Scientist: The target is a bacterial nucleotidyltransferase domain-containing protein.

Target sequence: MVHRIVERFGPEKIILFGSHARGDAGPDSDVDLLVVMPVTGSKRDKMVEIGVALHDIPLPKDIIVTTPEDFEWRKEIVGTIERSAVQEGKVLYARTEYGAIHAPRSRVRAHSPSAA

Starting antibody Fv, numbered sequentially along each chain: VH: EVKLHQSGAELVNPGASVKISCKAPGYDFTTIAIEWVKQRPGHGLEWIGEIFPSLNIINYNEKFKDKATFTADTSSNTAYMQLSSLTSDDSAVYYCAKKPFTYWGQGTTVTVSS VL: DIELTQSPSSMYASLGERVTITCKASQDIDKDVNWFQQKPGKSPKTLIYHADNLADGVPSRFSGSGSGQDYSLIISSLEFEDMGIYYCLQSDVRPYTFGGGTKLELK

Folding the sequences together gives this model.
């Protein structure tokens, strides 16, 4: 799931949040993902586009899209998904701008393939 | 907390340009974003757009994309809005605000002479 | 663009009265609603952000509620200093938009 989103949509970050991130998920709980990516149109249309791309995956899932700029201010606001994702979320993917080595304290270690 | 101080009132000729400043001392300017709003009597409030200095992102209201130009100087903690080709419809009070509109500047009155 | 409809457009209220002002959006705006007060010749002062968070330094007699398309600002016991014009604004979908305002006057 995460791998397909990365390859097809090129997000900057994917964060697991909600009950699965807290460790209190039941058998019917959705996998809640926050996808941080540039969007030039509707975030809601992008959510649908990603949902269609994942249609064949049998997991119950809830995909929320935010932009890098909306993520930066909303993560400080009580009651937003972005804040919940920062406080209790688990980073599943993060893109680095400058190379193969990620910072050692990152939840996700990723390499840029473009270092040549 | 962030306090916003805008430049003073402007009286300008039609066709001229004006540049309004919004200074946000006391915080790292790279961690905030600035909103710009127009208020005219009888026309309510209108969102002009916003700037995220640390991300180099600017979002304009389409209505104002050919009227307003946003810049920022992170070394002086100051955001700017330039209004070009001024007409009487541009006479208004202009506000800056800290995203998400939690604090507002004092306003800058622009009067375009006829 | 998202239309915000405030009700009422103006009202009179007595000191100590409970006042409710509503803001209806033309679509779901996910609690991305602020309420602010503006007095004549003054800049806006934010009272409530994200539908129900009280802004710093705002008296606890102010509260906000709502979800989806329907939002309210509540003043539990009106004080003389609460006279002015109240606006809602949405910051969910660009371009951000404002309500038409509610003028609150002492009866």
């Amino acid at each position: 799931m995460v791998h397909r989103i990365v390859e097809r949509f090129g997000p900057e970050k994917i964060i697991l949040f909600g009950s699965h991130a807290r460790g209190d998920a039941g058998p019917d709980s959705d996998v809640d993902l926050l996808v941080v990516m540039p969007v030039t149109g509707s975030k809601r249309d992008k959510m649908v586009e990603i949902g269609v791309a994942l249609h064949d995956i049998p997991l119950p899932k809830d995909i929320i899209v935010t932009t890098p700029e909306d993520f930066e201010w909303r993560k400080e606001i009580v009651g937003t998904i972005e804040r919940s994702a920062v406080q209790e979320g688990k980073v599943l993917y993060a893109r680095t701008e400058y190379g193969a080595i990620h910072a050692p304290r990152s939840r996700v270690r990723a390499h840029s393939p473009s270092a040549a | 907390e962030v306090k916003l101080h805008q430049s003073g009132a402007e009286l300008v000729n039609p066709g001229a340009s004006v540049k309004i400043s919004c200074k946000a001392p006391g915080y790292d300017f790279t961690t905030i974003a600035i909103e710009w709003v127009k208020q005219r009597p009888g026309h309510g409030l209108e969102w002009i757009g916003e700037i995220f200095p640390s991300l180099n992102i600017i979002n304009y209201n389409e209505k104002f994309k050919d009227k307003a130009t946003f810049t920022a100087d992170t070394s002086s903690n100051t955001a700017y809005m330039q209004l070009s080709s001024l007409t009487s419809d541009d006479s208004a009070v202009y506000y800056c605000a800290k995203k998400p509109f939690t604090y507002w500047g004092q306003g800058t009155t622009v009067t375009v002479s006829s | 663009d998202i239309e915000l409809t405030q009700s009422p457009s103006s009202m009179y209220a007595s000191l100590g009265e409970r006042v409710t002002i509503t803001c209806k959006a033309s679509q779901d705006i996910d609690k991305d609603v602020n309420w602010f007060q503006q007095k004549p010749g003054k800049s806006p002062k934010t009272l409530i952000y994200h539908a129900d968070n009280l802004a710093d330094g705002v008296p606890s007699r102010f509260s906000g509620s709502g979800s989806g398309q329907d939002y309210s600002l509540i003043i539990s016991s009106l004080e003389f200093e609460d006279m002015g014009i109240y606006y809602c604004l949405q910051s969910d979908v660009r371009p951000y938009t404002f309500g038409g305002g509610t003028k609150l006057e002492l009866k």

All structures and binding outcomes here are computed, not measured.

What does heavy p.Lys99Met do?

Colleague: Computed binding is about unchanged, so the starting design stays. In CDR-H3, Lys99 lies against target Trp73. Methionine offers a similar, uncharged chain, but this mutant's pose is uncertain.

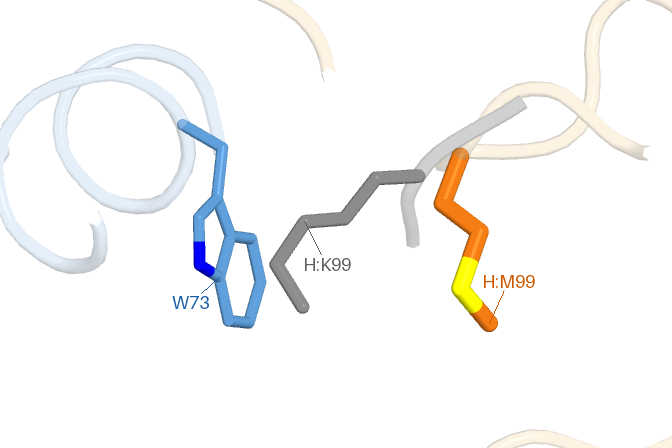
Heavy p.Lys99Met overlaid on the earlier pose near Trp73, with old side chains gray, new ones orange and target residues blue. Dashes in these pictures mark polar contacts in a single prediction; the text counts only contacts that most of the models share.

Scientist: And heavy p.Phe52Arg + p.Ile57Arg + p.Pro100Ile?

Colleague: It underperforms in silico and is dropped. In CDR-H2, Phe52 and Ile57 rest on target Glu69, with Phe52 also meeting Trp73. CDR-H3's Pro100 covers target Trp73 and Ile77. No reliable pose emerges, but added positive charge may not compensate for disturbed packing.

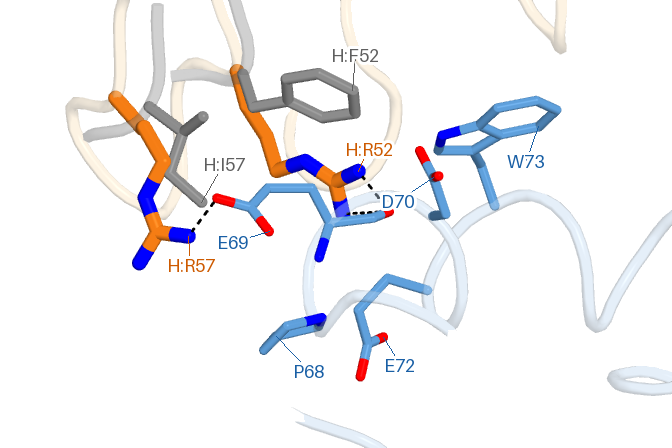
Heavy p.Phe52Arg + p.Ile57Arg near target Glu69, Glu72 and Trp73.

Scientist: What about heavy p.Phe52Tyr + light p.Asp30Ala + light p.Arg94Leu?

Colleague: This is expected to reduce affinity, so we keep the start. Light Asp30 in CDR-L1 and Arg94 in CDR-L3 form salt bridges with target Arg74 and Asp70, respectively. Removing those charges could outweigh any effect of the tyrosine, though the pose is unresolved.

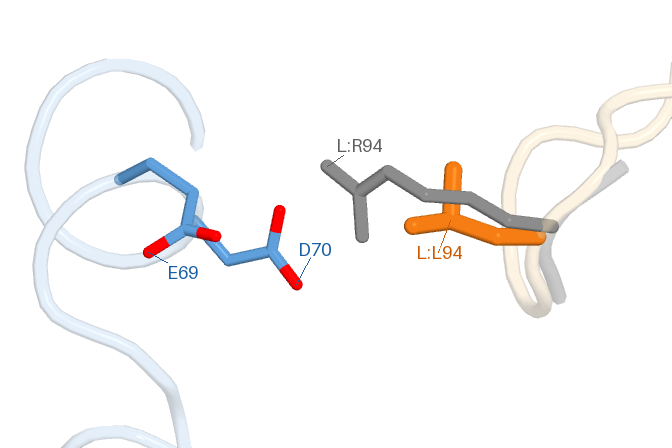
Light p.Arg94Leu overlaid on the earlier pose near target Glu69 and Asp70.

Scientist: How does heavy p.Phe52Trp + heavy p.Lys99Met + light p.Asn53Leu fare?

Colleague: Computed binding goes up, making it the best design so far. The larger Trp52 ring reaches target Glu72 as well as Glu69 and Trp73, and Met99 stays against Trp73. In CDR-L2, Leu53 gives up a hydrogen bond to target Val78's backbone and only grazes Ile77 and Val78.

The pose shifts. Heavy Asn59 gains a hydrogen bond to Glu69 and light Ser91 meets Trp73, while heavy Pro100 leaves Ile77 and light His50 leaves Gly79. Broader coverage of the target helix may help, but no mutation can take sole credit.

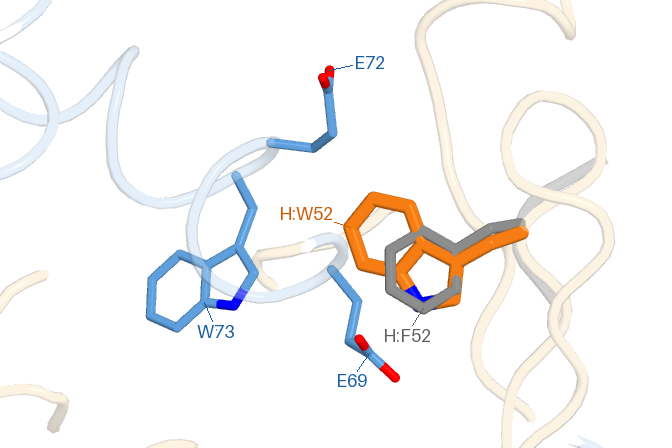
Heavy p.Phe52Trp beside target Glu69, Glu72 and Trp73, with the old binder overlaid on the new pose.

Scientist: From there, heavy p.Pro100Arg?

Colleague: It is predicted to destabilize the complex severely and is discarded. Compact, rigid Pro100 sits against target Trp73. A long, charged arginine may fit poorly there or alter the loop, though no dependable pose shows which.

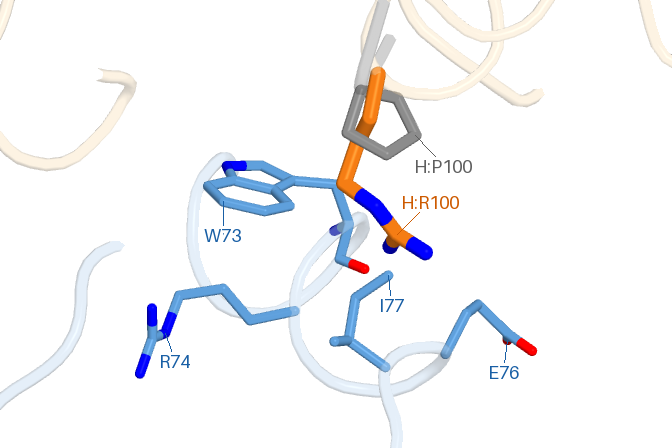
Heavy p.Pro100Arg overlaid on the earlier pose near target Trp73, Arg74 and Ile77.

Scientist: And light p.Asp32Glu?

Colleague: Computed binding goes down, so Asp32 stays. This CDR-L1 residue touches target Trp73 and pairs with Arg74. Glutamate keeps the charge but is longer, which suggests that reach matters. Its placement is uncertain.

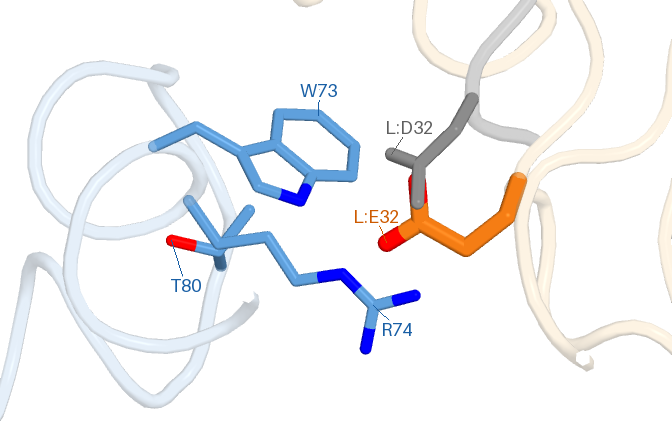
Light p.Asp32Glu near target Trp73 and Arg74.

Scientist: What comes of heavy p.Pro53Phe + heavy p.Met99Arg + light p.Asp32Gly?

Colleague: The mutant underperforms badly in silico and is set aside, with no clear pose. Heavy Pro53 has no steady target contact but may shape CDR-H2. Arg99 puts a bulky charged group where methionine meets target Trp73, and Gly32 cannot pair with Arg74. Any of these could contribute.

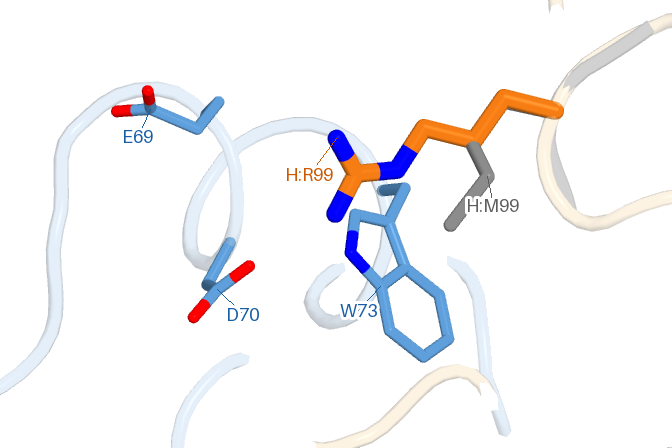
Heavy p.Met99Arg overlaid on the earlier pose near target Glu69, Asp70 and Trp73.

Scientist: How about light p.Leu53Phe?

Colleague: It is expected to reduce affinity, so leucine remains. Phenylalanine presses on target Val78, which leucine only brushes, and the shifted pose returns heavy Pro100 to Ile77. These added contacts don't explain the decline.

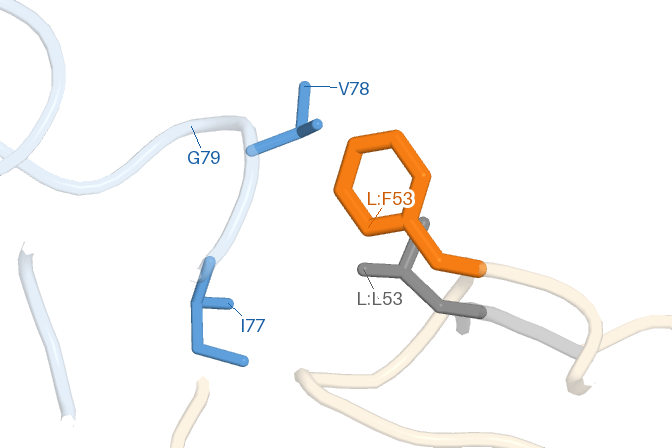
Light p.Leu53Phe near target Ile77, Val78 and Gly79.

Scientist: And heavy p.Ile58Asp?

Colleague: Predicted affinity hardly moves, and the mutation isn't kept. Ile58 in CDR-H2 touches Val108 near the target's C-terminus, whereas aspartate has no steady partner. The pose shifts, bringing light Arg94 against target Glu69. The Val108 contact seems dispensable.

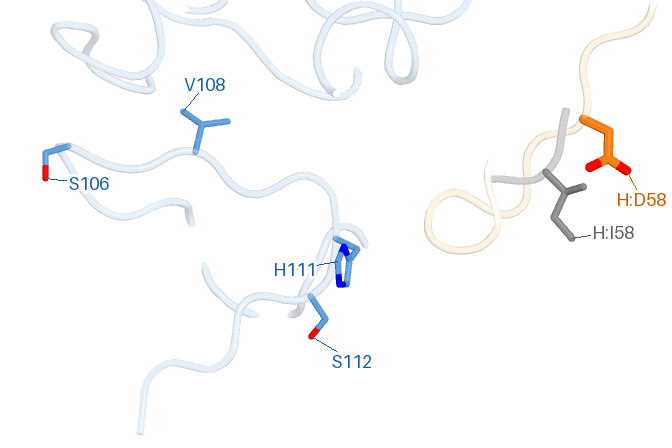
Heavy p.Ile58Asp near target Ser106, Val108 and His111.

Scientist: What about heavy p.Asn56Arg + light p.Asp32Asn + light p.Tyr96Glu?

Colleague: Computed binding drops sharply, so none is kept. Heavy Asn56 in CDR-H2 only skims target Ser106, and light Tyr96 in CDR-L3 skims Asp70 and Trp73. The new pose is unreliable, but Asn32 lacks the charge that pairs with Arg74, and Glu96 could repel Asp70.

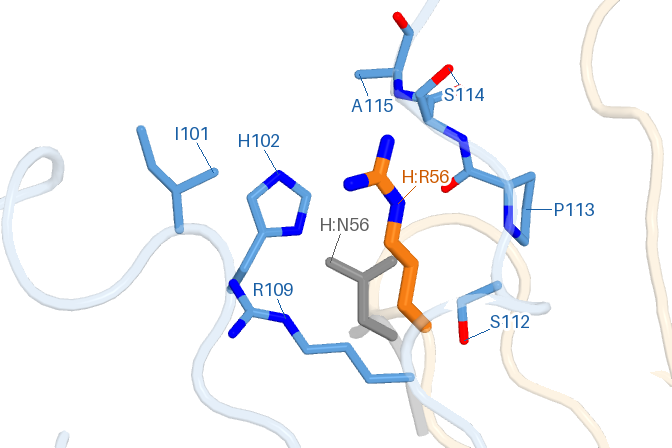
Heavy p.Asn56Arg overlaid on the earlier pose near target Ile101, His102 and Arg109.

Scientist: And heavy p.Leu55Pro + heavy p.Met99Arg + light p.Leu53His?

Colleague: It is predicted to destabilize the complex greatly and is also dropped. Heavy Leu55 lies against target Glu69 and Glu72, and proline could distort its CDR-H2 loop. Arg99 again replaces the methionine beside Trp73, while His53 makes a marginal contact more polar. With no settled pose, the cause stays open.

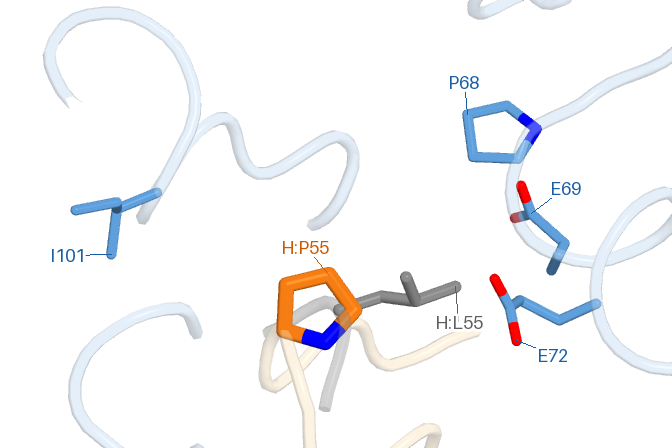
Heavy p.Leu55Pro overlaid on the earlier pose near target Pro68, Glu69 and Glu72.

Scientist: How does heavy p.Thr31Lys + light p.Asp30Tyr + light p.Ala55Asn do?

Colleague: It outperforms in silico and becomes the best design so far. Light position 30 trades its salt bridge with target Arg74 for packing against Arg44, a plausible partner for an aromatic ring. In the shifted pose, light Asp92 gains a salt bridge to Arg44 and light Arg94 meets Glu69. Heavy 31 in CDR-H1 and light 55 in CDR-L2 have no steady target contact before or after, though indirect effects remain possible.

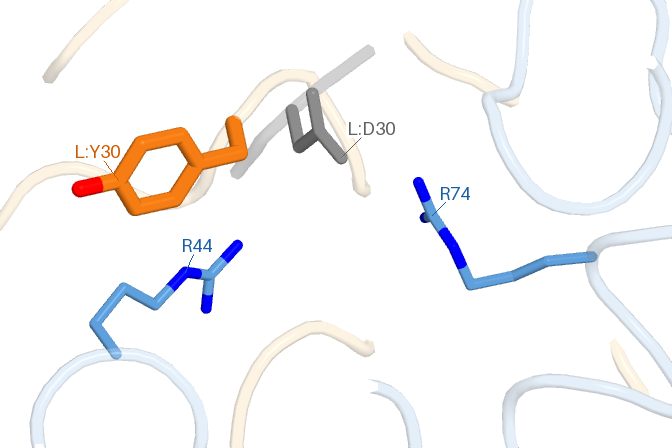
Light p.Asp30Tyr near target Arg44 and Arg74.

Scientist: On that background, heavy p.Leu55Trp?

Colleague: Computed binding falls steeply, so leucine stays. It now fits against target Pro68, Glu69 and Glu72. Tryptophan may be too bulky for that spot, although its pose is undetermined.

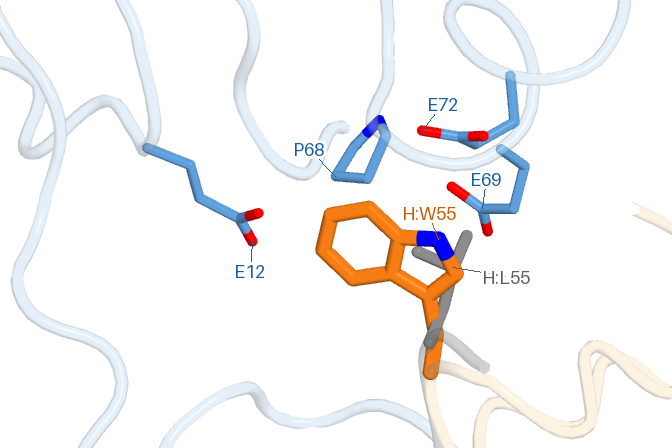
Heavy p.Leu55Trp overlaid on the earlier pose near target Pro68, Glu69 and Glu72.

Scientist: And heavy p.Trp52Phe + heavy p.Leu55Arg + light p.Tyr30Glu?

Colleague: This is expected to reduce affinity substantially and isn't carried forward. Phe52 no longer reaches target Glu72. Arg55 keeps Pro68 and forms a salt bridge with Glu12, but leaves Glu69 and Glu72. Glu30 loses Arg44, and the shifted pose separates light Arg94 from Glu69. Lost packing seems to outweigh both the new bridge and the relief of a like-charge approach between heavy Glu50 and Glu69.

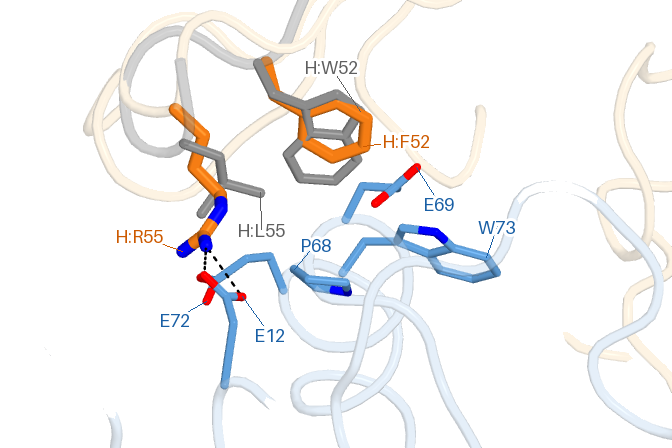
Heavy p.Trp52Phe + p.Leu55Arg near target Glu12, Pro68, Glu69, Glu72 and Trp73.

Scientist: What does heavy p.Ala33Gly do?

Colleague: It is expected to enhance affinity, giving a new best design so far. Neither residue at this CDR-H1 position steadily touches the target, so contacts don't explain the gain. Removing the methyl group might let neighboring residues settle differently.

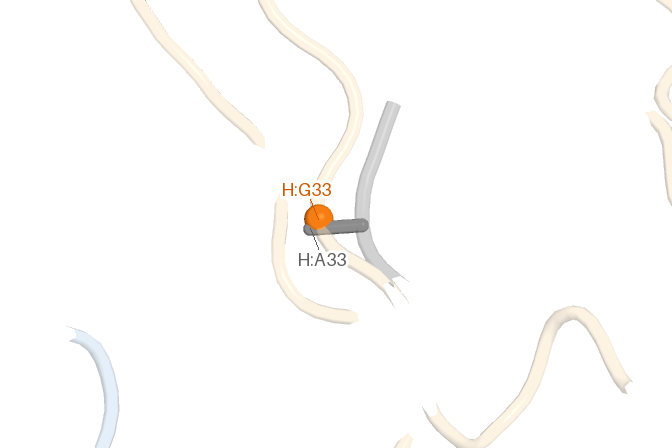
Heavy p.Ala33Gly, with no target residue close enough to draw.

Scientist: And light p.Ile29Val + p.Tyr30Asp + p.Val93Glu?

Colleague: It performs about the same in silico, so the best design so far stands. Asp30 swaps packing on target Arg44 for the Arg74 salt bridge, and light Asp32 regains Trp73. Position 29 in CDR-L1 still has no steady contact, while Glu93 in CDR-L3 newly grazes target Ser42. Tyrosine at 30 therefore seems replaceable in this combination.

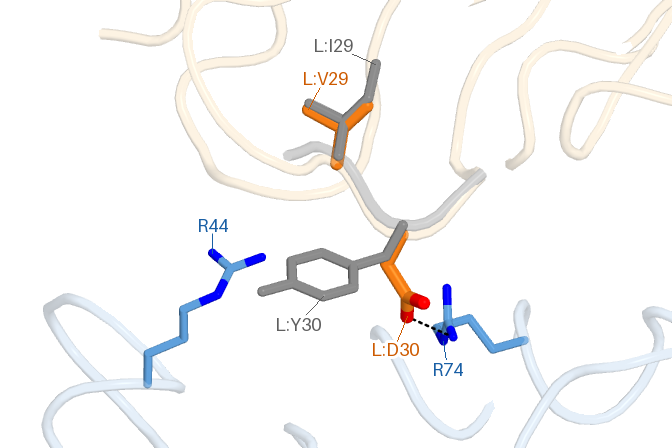
Light p.Ile29Val + p.Tyr30Asp near target Arg44 and Arg74.

Scientist: Which design comes out best overall?

Colleague: The one with heavy p.Thr31Lys + p.Ala33Gly + p.Phe52Trp + p.Lys99Met and light p.Asp30Tyr + p.Asn53Leu + p.Ala55Asn. It far outperforms the start in silico, with a moderately confident predicted interface.

Final sequence: VH: EVKLHQSGAELVNPGASVKISCKAPGYDFTKIGIEWVKQRPGHGLEWIGEIWPSLNIINYNEKFKDKATFTADTSSNTAYMQLSSLTSDDSAVYYCAKMPFTYWGQGTTVTVSS VL: DIELTQSPSSMYASLGERVTITCKASQDIYKDVNWFQQKPGKSPKTLIYHADLLNDGVPSRFSGSGSGQDYSLIISSLEFEDMGIYYCLQSDVRPYTFGGGTKLELK

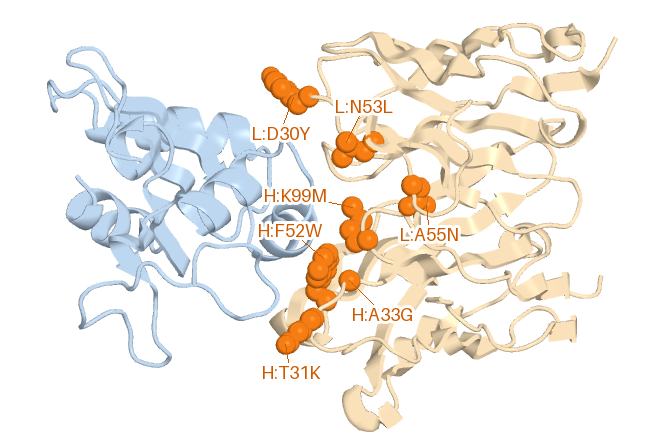
The final complex, with the target pale blue, the binder pale orange and side chains that differ from the start as orange spheres.

Scientist: So what does this target want from a binder?

Colleague: The predictions favor close packing along its helix from Pro68 to Arg74. That means a broad aromatic, tryptophan, at heavy 52, with medium-sized aliphatic Leu55 and Ile57 beside it and Asn59 hydrogen-bonding to Glu69. Heavy Met99 and compact Pro100 cover target Trp73, while Pro100 and light Tyr49 and His50 cover Ile77. Glycine is favored at heavy 33, for unclear reasons.

The light chain supplies matching charges: short, acidic Asp32 for target Arg74, Asp92 for Arg44 and Arg94 for Asp70. Light 30 can use either tyrosine against Arg44 or aspartate against Arg74.

The predictions disfavor tryptophan at heavy 55, arginine at heavy 100, phenylalanine at light 53 and even glutamate at light 32. Arginine at heavy 52, 55, 57 or 99 is also suspect despite the acidic target residues nearby, though it appears only alongside other mutations.